Biochemist: The target is a MoaF-like domain-containing protein: MTVFEKVRGKRVDVDYESGDHYVSDYLSESELRWNALSVVGEGEPSSEVDPYDAVALGEDAHMVSWIEETGVVASQIADFGNGRVTTFLT

The starting minibinder is: MSLEEEEEIVKKFFSRFLKRVRKKFKKKKEKKKKVKQVLFQQIQIIFDLRGEPLIEDFPFLTIFGDKLKI

Computed backbone of the complex, before any changes:
Amino acid sequence: MTVFEKVRGKRVDVDYESGDHYVSDYLSESELRWNALSVVGEGEPSSEVDPYDAVALGEDAHMVSWIEETGVVASQIADFGNGRVTTFLT
Amino acid sequence: MSLEEEEEIVKKFFSRFLKRVRKKFKKKKEKKKKVKQVLFQQIQIIFDLRGEPLIEDFPFLTIFGDKLKI
């Protein structure tokens, strides 16, 4: 089961310990939209559609990676079974 | 799924994603090196939890541990 199939038709809320809040919309097997709804120190919401790579690890965990237009490289582990996320930005 | 199967899956995934990174950052050797190092650190966290970074001078690495909801 791909991450797109796992979350099909649903929005994914990501609340980081920093206080940042994002919503991820998986548009297809190859593109996602991230929406920065509340980021500490920023005045306005932002969003971007990026091509992504993903792979399933068992039934409920997925690795998801993309490159943002700014050149930031995101590598995320989404554990839907435990409701946990870890995101590496480079 | 066995741990060996998971490790192989993760390594193949990172190899594929690194192709996209190399294509995007053709003339940015240091950026490609940094991304590769971060992905190796992520493998360590996933599989053996030996959480000490091997390279302490990576100020470009940000780790967010947080909550996920559908």
């Amino acid at each position: 089961m791909t991450v797109f199939e796992k979350v099909r038709g649903k929005r994914v809320d990501v609340d980081y310990e920093s206080g940042d809040h994002y919503v991820s919309d998986y548009l297809s097997e190859s593109e996602l939209r991230w929406n920065a709804l509340s980021v500490v120190g920023e005045g306005e919401p932002s969003s971007e559609v990026d091509p992504y790579d993903a792979v399933a690890l068992g039934e409920d965990a997925h690795m998801v990676s993309w490159i943002e237009e700014t050149g930031v490289v995101a590598s995320q582990i989404a554990d839907f079974g435990n409701g946990r996320v870890t995101t590496f930005l480079t | 799924m066995s741990l060996e199967e998971e490790e192989e899956i993760v390594k193949k995934f990172f190899s594929r994603f690194l192709k996209r990174v190399r294509k995007k950052f053709k003339k940015k050797k240091e950026k490609k090196k940094k991304v590769k190092q971060v992905l190796f650190q992520q493998i360590q966290i996933i599989f053996d939890l030996r959480g000490e970074p091997l390279i302490e001078d990576f100020p470009f690495l940000t780790i967010f541990g947080d909550k996920l909801k559908i």

Structural biologist: These structures and binding effects are model predictions, so experiments might show something different.

Biochemist: Binder K24, in helix 1, rests on target I67, while strand residue G65 grazes target V85. How would binding shift with K24R and G65S?

Structural biologist: It is predicted to strengthen, making this variant the parent for the next changes. R24 keeps the contact and hydrogen-bonds to target E69's backbone. Arginine's reach may help, though S65 could contribute.

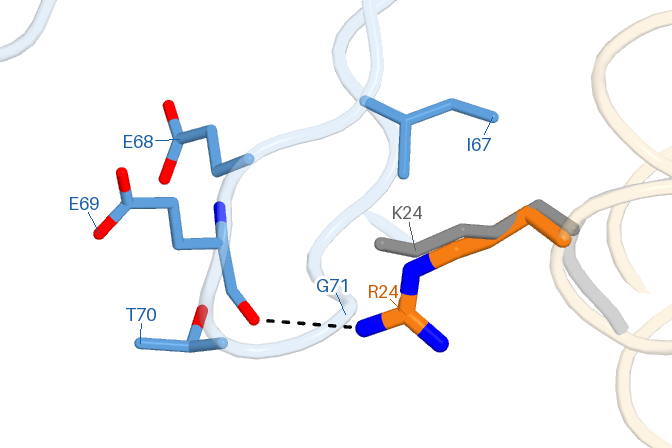
K24R beside target I67 and E69, with the old side chain gray, the new orange and target residues blue. Here and below, any dashes link polar atoms that lie close in one sampled model; some don't hold up in repeat predictions, and the text doesn't count them.

Biochemist: Binder T62 pairs with target L89's backbone, and tail residue K69 salt-bridges target D15. Would T62I with K69R be a gain or a loss?

Structural biologist: Neither, by prediction, so the parent stays. Backbone pairing survives, and the salt bridge moves to target D13, apparently an even trade.

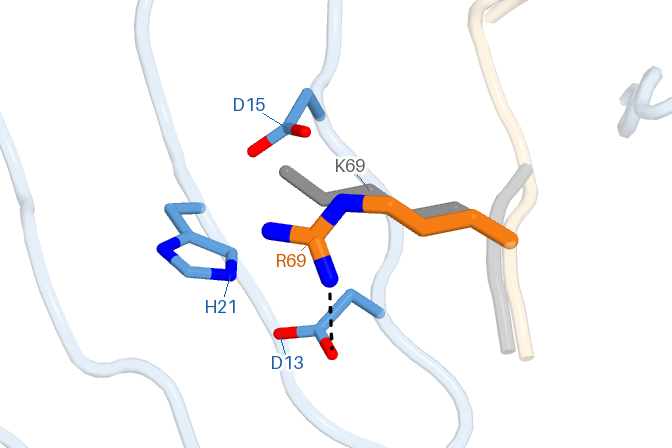
K69R near target D13 and D15.

Biochemist: In helix 1, E6 has no stable contact and V21 brushes target I67. Would E6Q with V21A make binding worse or better?

Structural biologist: Far worse, in the model, which cannot place the binder reliably. Those sparse contacts don't explain it.

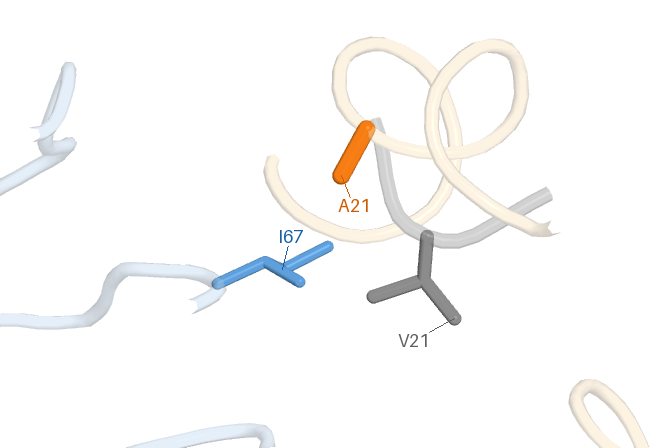
V21A beside target I67.

Biochemist: Binder R16 salt-bridges target D53, while F64 and D66 both touch target Y16. Should I expect R16I, F64A and D66T to leave binding intact?

Structural biologist: Yes, by prediction, and the parent stays. The salt bridge goes, but backbone pairing with target T87 and V85 persists. New bonds from T66 to the target backbone may compensate.

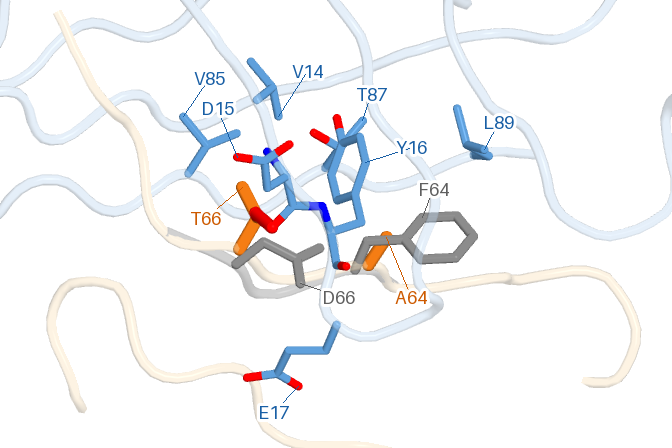
D66T and F64A near target Y16, V85 and T87.

Biochemist: Binder I9 touches target V55 and L57, F14 meets target M63, and K34 grazes target T90. Do I9K, F14R and K34S leave affinity intact?

Structural biologist: No, predicted affinity drops sharply, with no reliable binding arrangement. Two positive charges on a hydrophobic patch are a plausible cause.

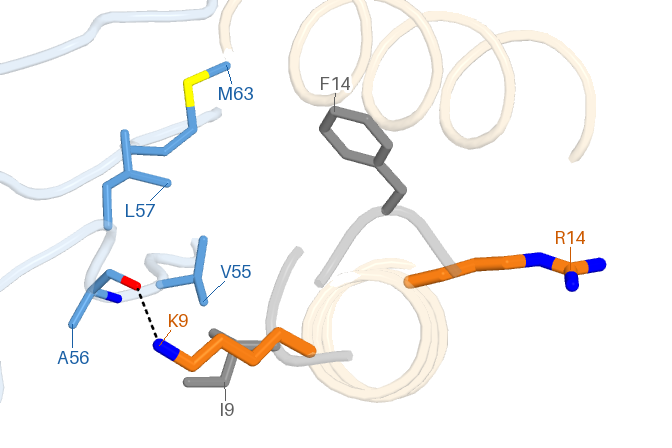
I9K and F14R near target V55, L57 and M63.

Biochemist: Q37 and D48 in helix 2 lack stable contacts, and loop residue F60 skims target L89 and T90. How would binding shift with Q37E, D48H and F60L?

Structural biologist: It is expected to strengthen, and this becomes the parent. E37 touches target T90, L60's backbone bonds to that threonine, and H48 lies against target T86 and F88. Histidine may suit that aromatic neighbor better than aspartate, but no change is isolated.

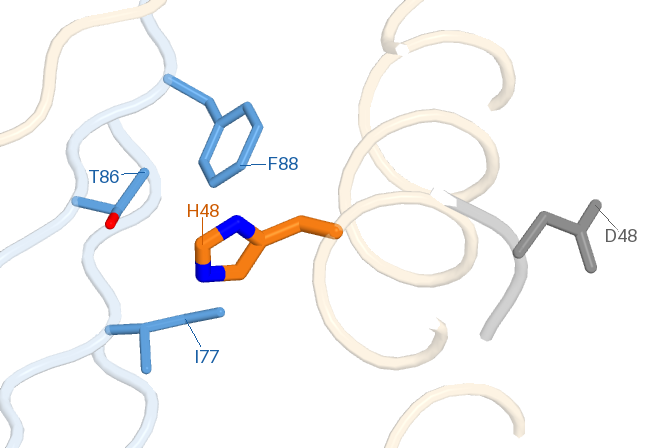
D48H near target T86 and F88, with the old binder laid onto the new pose.

Biochemist: Binder E37 touches target T90, F64 meets target Y16 and L89, and I70 meets target F80. Would E37S, F64W and I70V be a gain or a loss?

Structural biologist: Neither is predicted, so they aren't kept. S37 and V70 retain their partners, while W64 shifts to target E17, suggesting some tolerance at these positions.

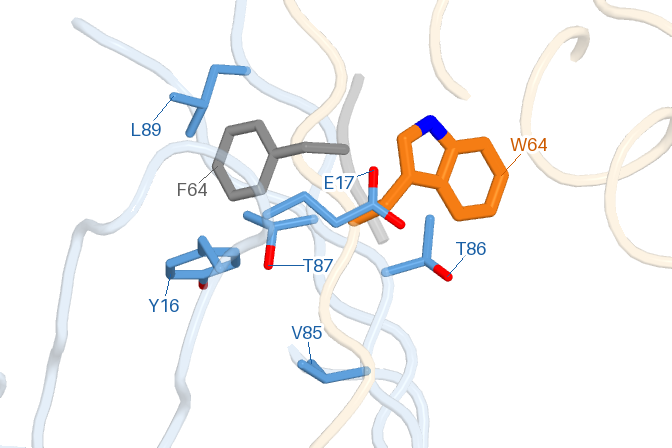
F64W near target Y16, E17 and L89.

Biochemist: Q41 in helix 2 hydrogen-bonds to target S75, V73 and F88, while strand residue L61 grazes target L89. Would Q41M with L61K make binding worse or better?

Structural biologist: Better, by prediction, giving a new parent. M41 nestles against target S75, F88, L89 and T90, and K61 pairs with target L89's backbone. Hydrophobic packing and strand pairing may together outweigh glutamine's lost bonds.

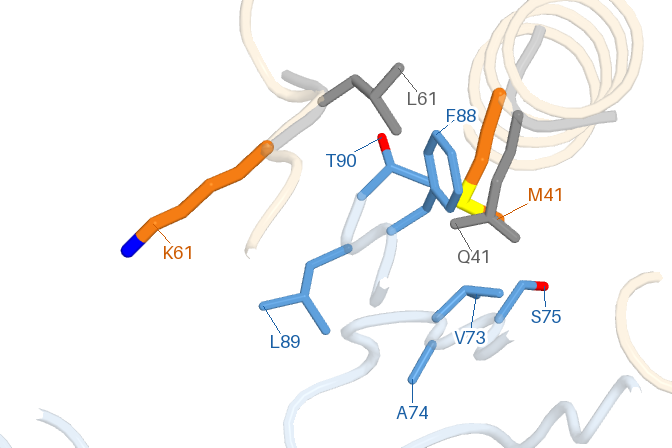
Q41M and L61K near target S75, F88 and L89.

Biochemist: Binder R24 bonds to target E69, and I63 touches target Y16 and pairs with target T87. Should I expect R24D and I63P to alter binding?

Structural biologist: Yes, for the worse, in the model. Both hydrogen bonds disappear. Proline lacks the amide hydrogen used in strand pairing, and aspartate cannot replace arginine as a donor, so either could be responsible.

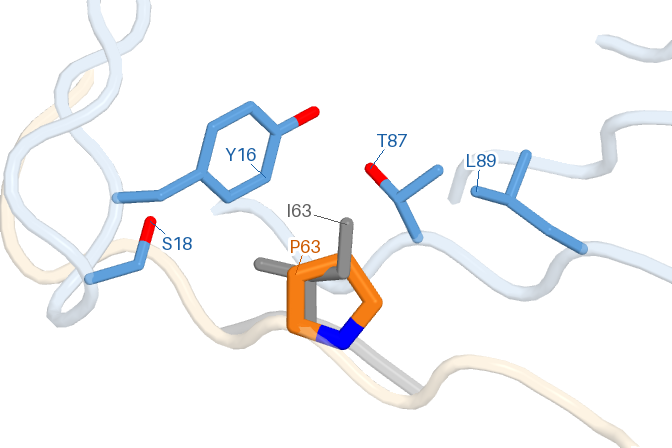
I63P near target Y16 and T87.

Biochemist: Binder loop residue F25 covers target I67 and G71, and Q44 brushes target F88. Do F25L and Q44E leave affinity intact?

Structural biologist: No, computed affinity drops. E44 settles against target F88, but L25 loses contact, perhaps because leucine lacks the ring's reach.

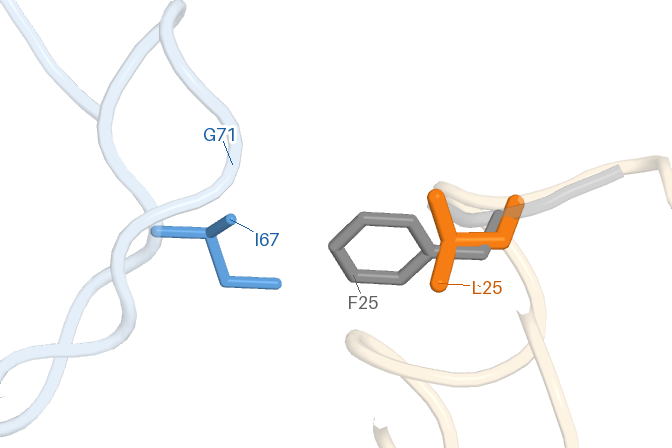
F25L near target I67 and G71.

Biochemist: Binder V10 touches target L57 and M63, while R24 and K34 bond to the target backbone. How would binding shift with V10Y, R24L and K34Y?

Structural biologist: It is predicted to weaken greatly. Y10 loses target M63, and the bonds to target E69, G71 and T90 vanish. Those carbonyls probably favor long, flexible donors, though tyrosine's bulk at position 10 may also hurt.

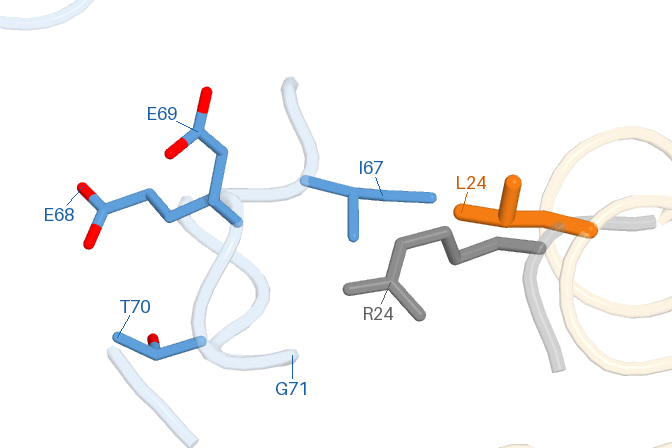
R24L near target I67 and E69.

Biochemist: Binder F64 and S65 pair with target E17 and V85, and L68 sits among target A78, F80 and V85. Would F64K, S65T and L68I be a gain or a loss?

Structural biologist: A predicted loss. Both pairings go, and I68 disengages. Branching near the backbone may fit this stretch poorly, but K64 could share the blame.

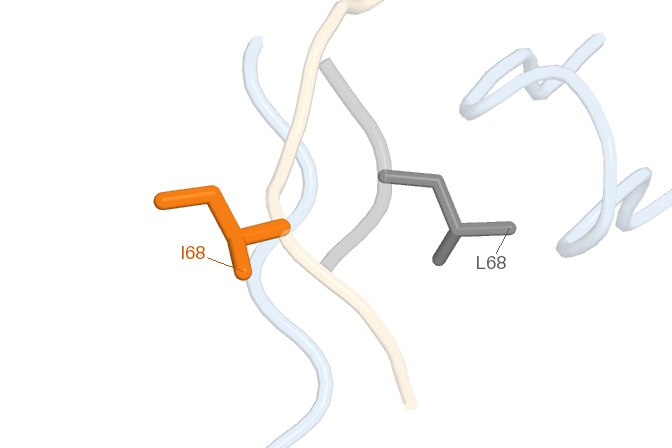
L68I, with the old binder laid onto the new pose.

Biochemist: Binder E37 now only grazes target T90, while M41 and L54 touch target F88. Would E37Y, M41F and L54I make binding worse or better?

Structural biologist: Worse, by prediction. Y37 meets target T90 and F41 keeps methionine's partners, but I54 and H48 lose target F88. Thinner packing around that ring may be the cost.

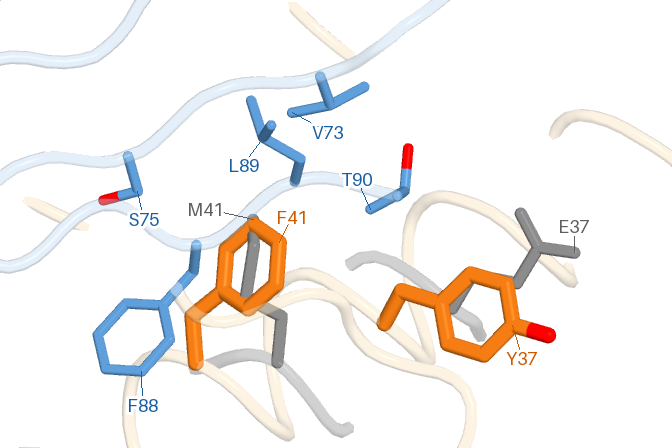
M41F and E37Y near target F88 and T90.

Biochemist: Binder F13 spans target D53, A54, V55, M63 and S65, and I45 touches target F88. Should I expect F13Q and I45Y to preserve binding?

Structural biologist: No, expect it to weaken. Y45 adds hydrogen bonds to target S75 and Q76, but Q13 keeps only target V55 and M63. Losing phenylalanine's broad nonpolar face may outweigh the additions.

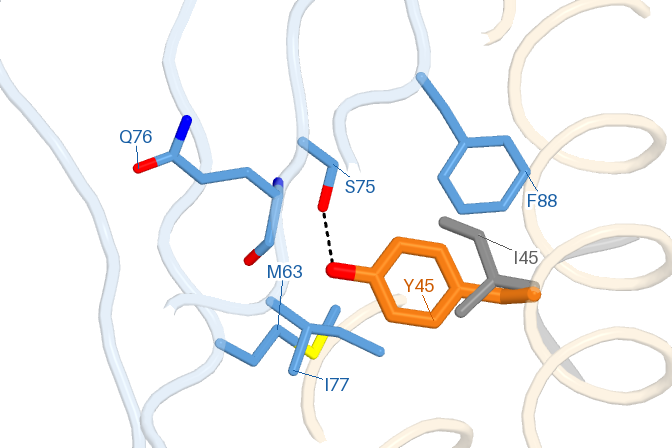
I45Y near target S75, Q76 and F88.

Biochemist: Binder F14 rests on target M63, and F25 on target I67 and G71. Do F14H and F25N leave affinity intact?

Structural biologist: No, predicted affinity drops. H14 keeps its partner and bonds to target S75, but N25 loses contact, as leucine did. The ring at 25 may matter, though histidine's polarity could also hurt.

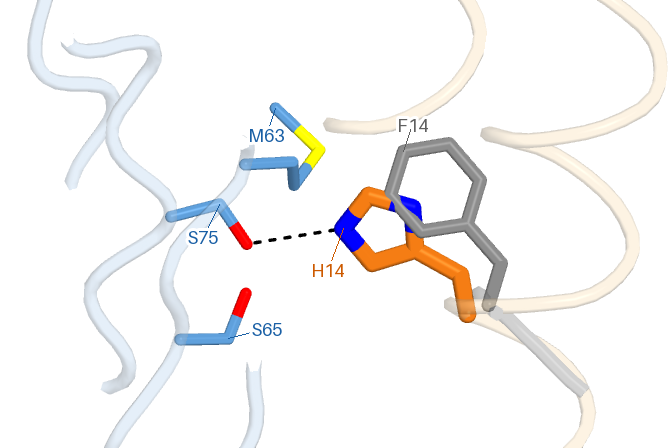
F14H near target M63, S65 and S75.

Biochemist: Binder F13 covers the patch around target V55 and S65, M41 meets target F88, and I63 touches target Y16. How would binding shift with F13L, M41A and I63W?

Structural biologist: Modelled affinity falls steeply. L13 loses target S65 and A41 makes little contact, although W63 adds target Y22 and L89. Shrinking two central side chains is a likely cause.

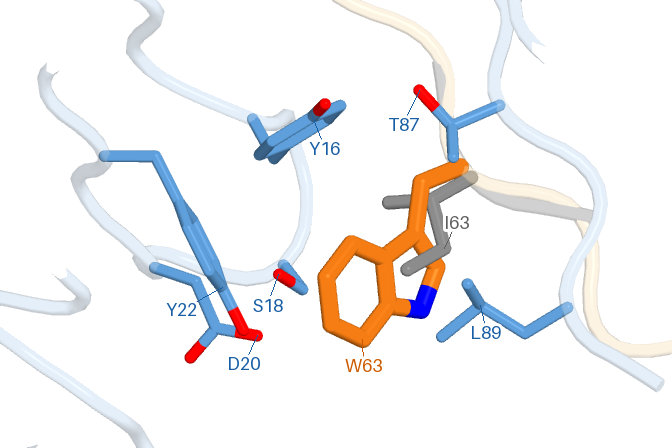
I63W near target Y16, Y22 and L89.

Biochemist: Binder K11 has no stable contact, I63 touches target Y16, and D66 lies near target E17. Would K11R, I63M and D66N be a gain or a loss?

Structural biologist: A predicted gain, and a new parent. R11 stays out of contact, while binder M63 keeps its strand pairing and also reaches target D20. N66 removes a negative charge beside target E17, which may relieve repulsion, though the effects can't be separated.

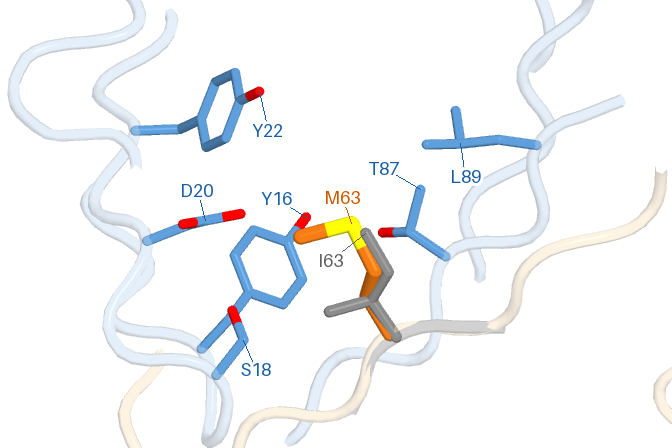
I63M near target Y16, D20 and T87.

Biochemist: K33 in helix 2 has no lasting contact, and binder M63 pairs with target T87. Would K33R with M63P make binding worse or better?

Structural biologist: Worse, in the model. R33 finds no partner, and P63 loses the pairing along with target Y16 and D20. Proline again appears to interrupt the strand.

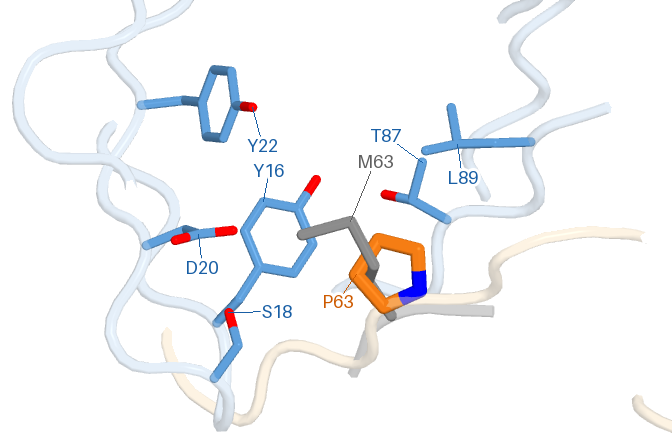
M63P near target Y16, D20 and T87.

Biochemist: Binder F14 touches target M63, V38 meets target V73, and I70 meets target V12 and F80. Should I expect F14Y, V38G and I70T to leave binding intact?

Structural biologist: No, expect a large loss. Y14 keeps its partner, but G38 loses contact and T70 swaps target V12 for K10. Glycine may leave a gap and loosen helix 2, and the two added hydroxyls may suit nonpolar surroundings poorly.

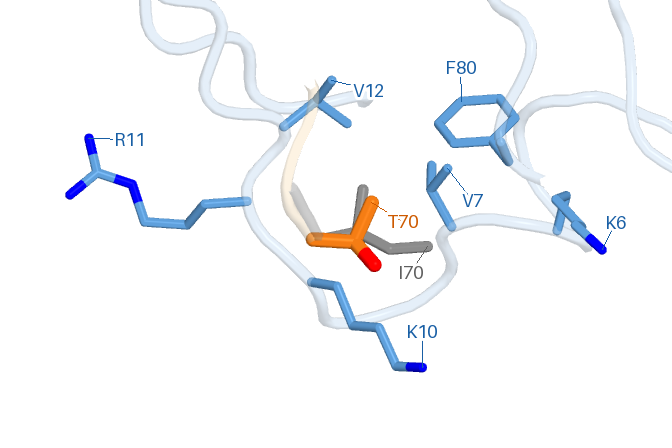
I70T near target K10, V12 and F80.

Biochemist: Which design comes out best overall?

Structural biologist: The one carrying K11R, K24R, Q37E, Q41M, D48H, F60L, L61K, I63M, G65S and D66N. It has a confidently modelled interface and is predicted to bind far better than the start: MSLEEEEEIVRKFFSRFLKRVRKRFKKKKEKKKKVKEVLFMQIQIIFHLRGEPLIEDFPLKTMFSNKLKI

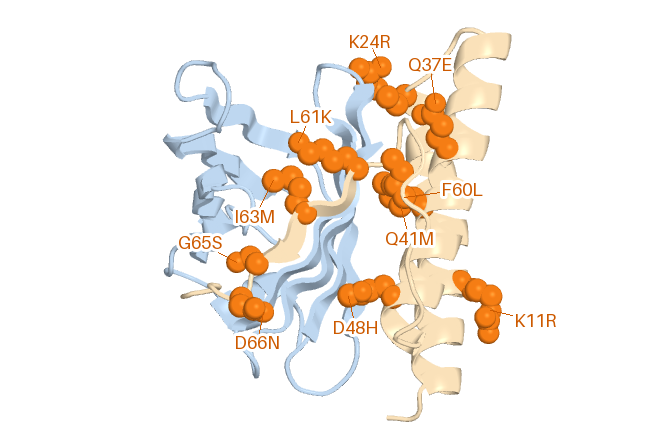
The final complex, with the target pale blue, the binder pale orange and side chains that differ from the start as orange spheres.

Biochemist: What does this target want from a binder?

Structural biologist: The predictions favor two helices covering its hydrophobic sheet. That means aromatic rings at binder 13, 14 and 17, plus loop position 25, over target V55, M63 and I67, with aliphatic side chains at 9, 10 and 38. Binder M41, I45, H48 and L54 surround target F88, while long donors at 24 and 34 reach target backbone carbonyls.

They also favor a strand and tail, binder 61 to 69, pairing with the target backbone, with a nonpolar residue at 63, a neutral one at 66 and leucine at 68 beside target F80. Since the changes came in groups, individual preferences are inferred, but the predictions argue against charges at 9 and 14, smaller side chains at 13, 25, 38 and 41, and proline at 63.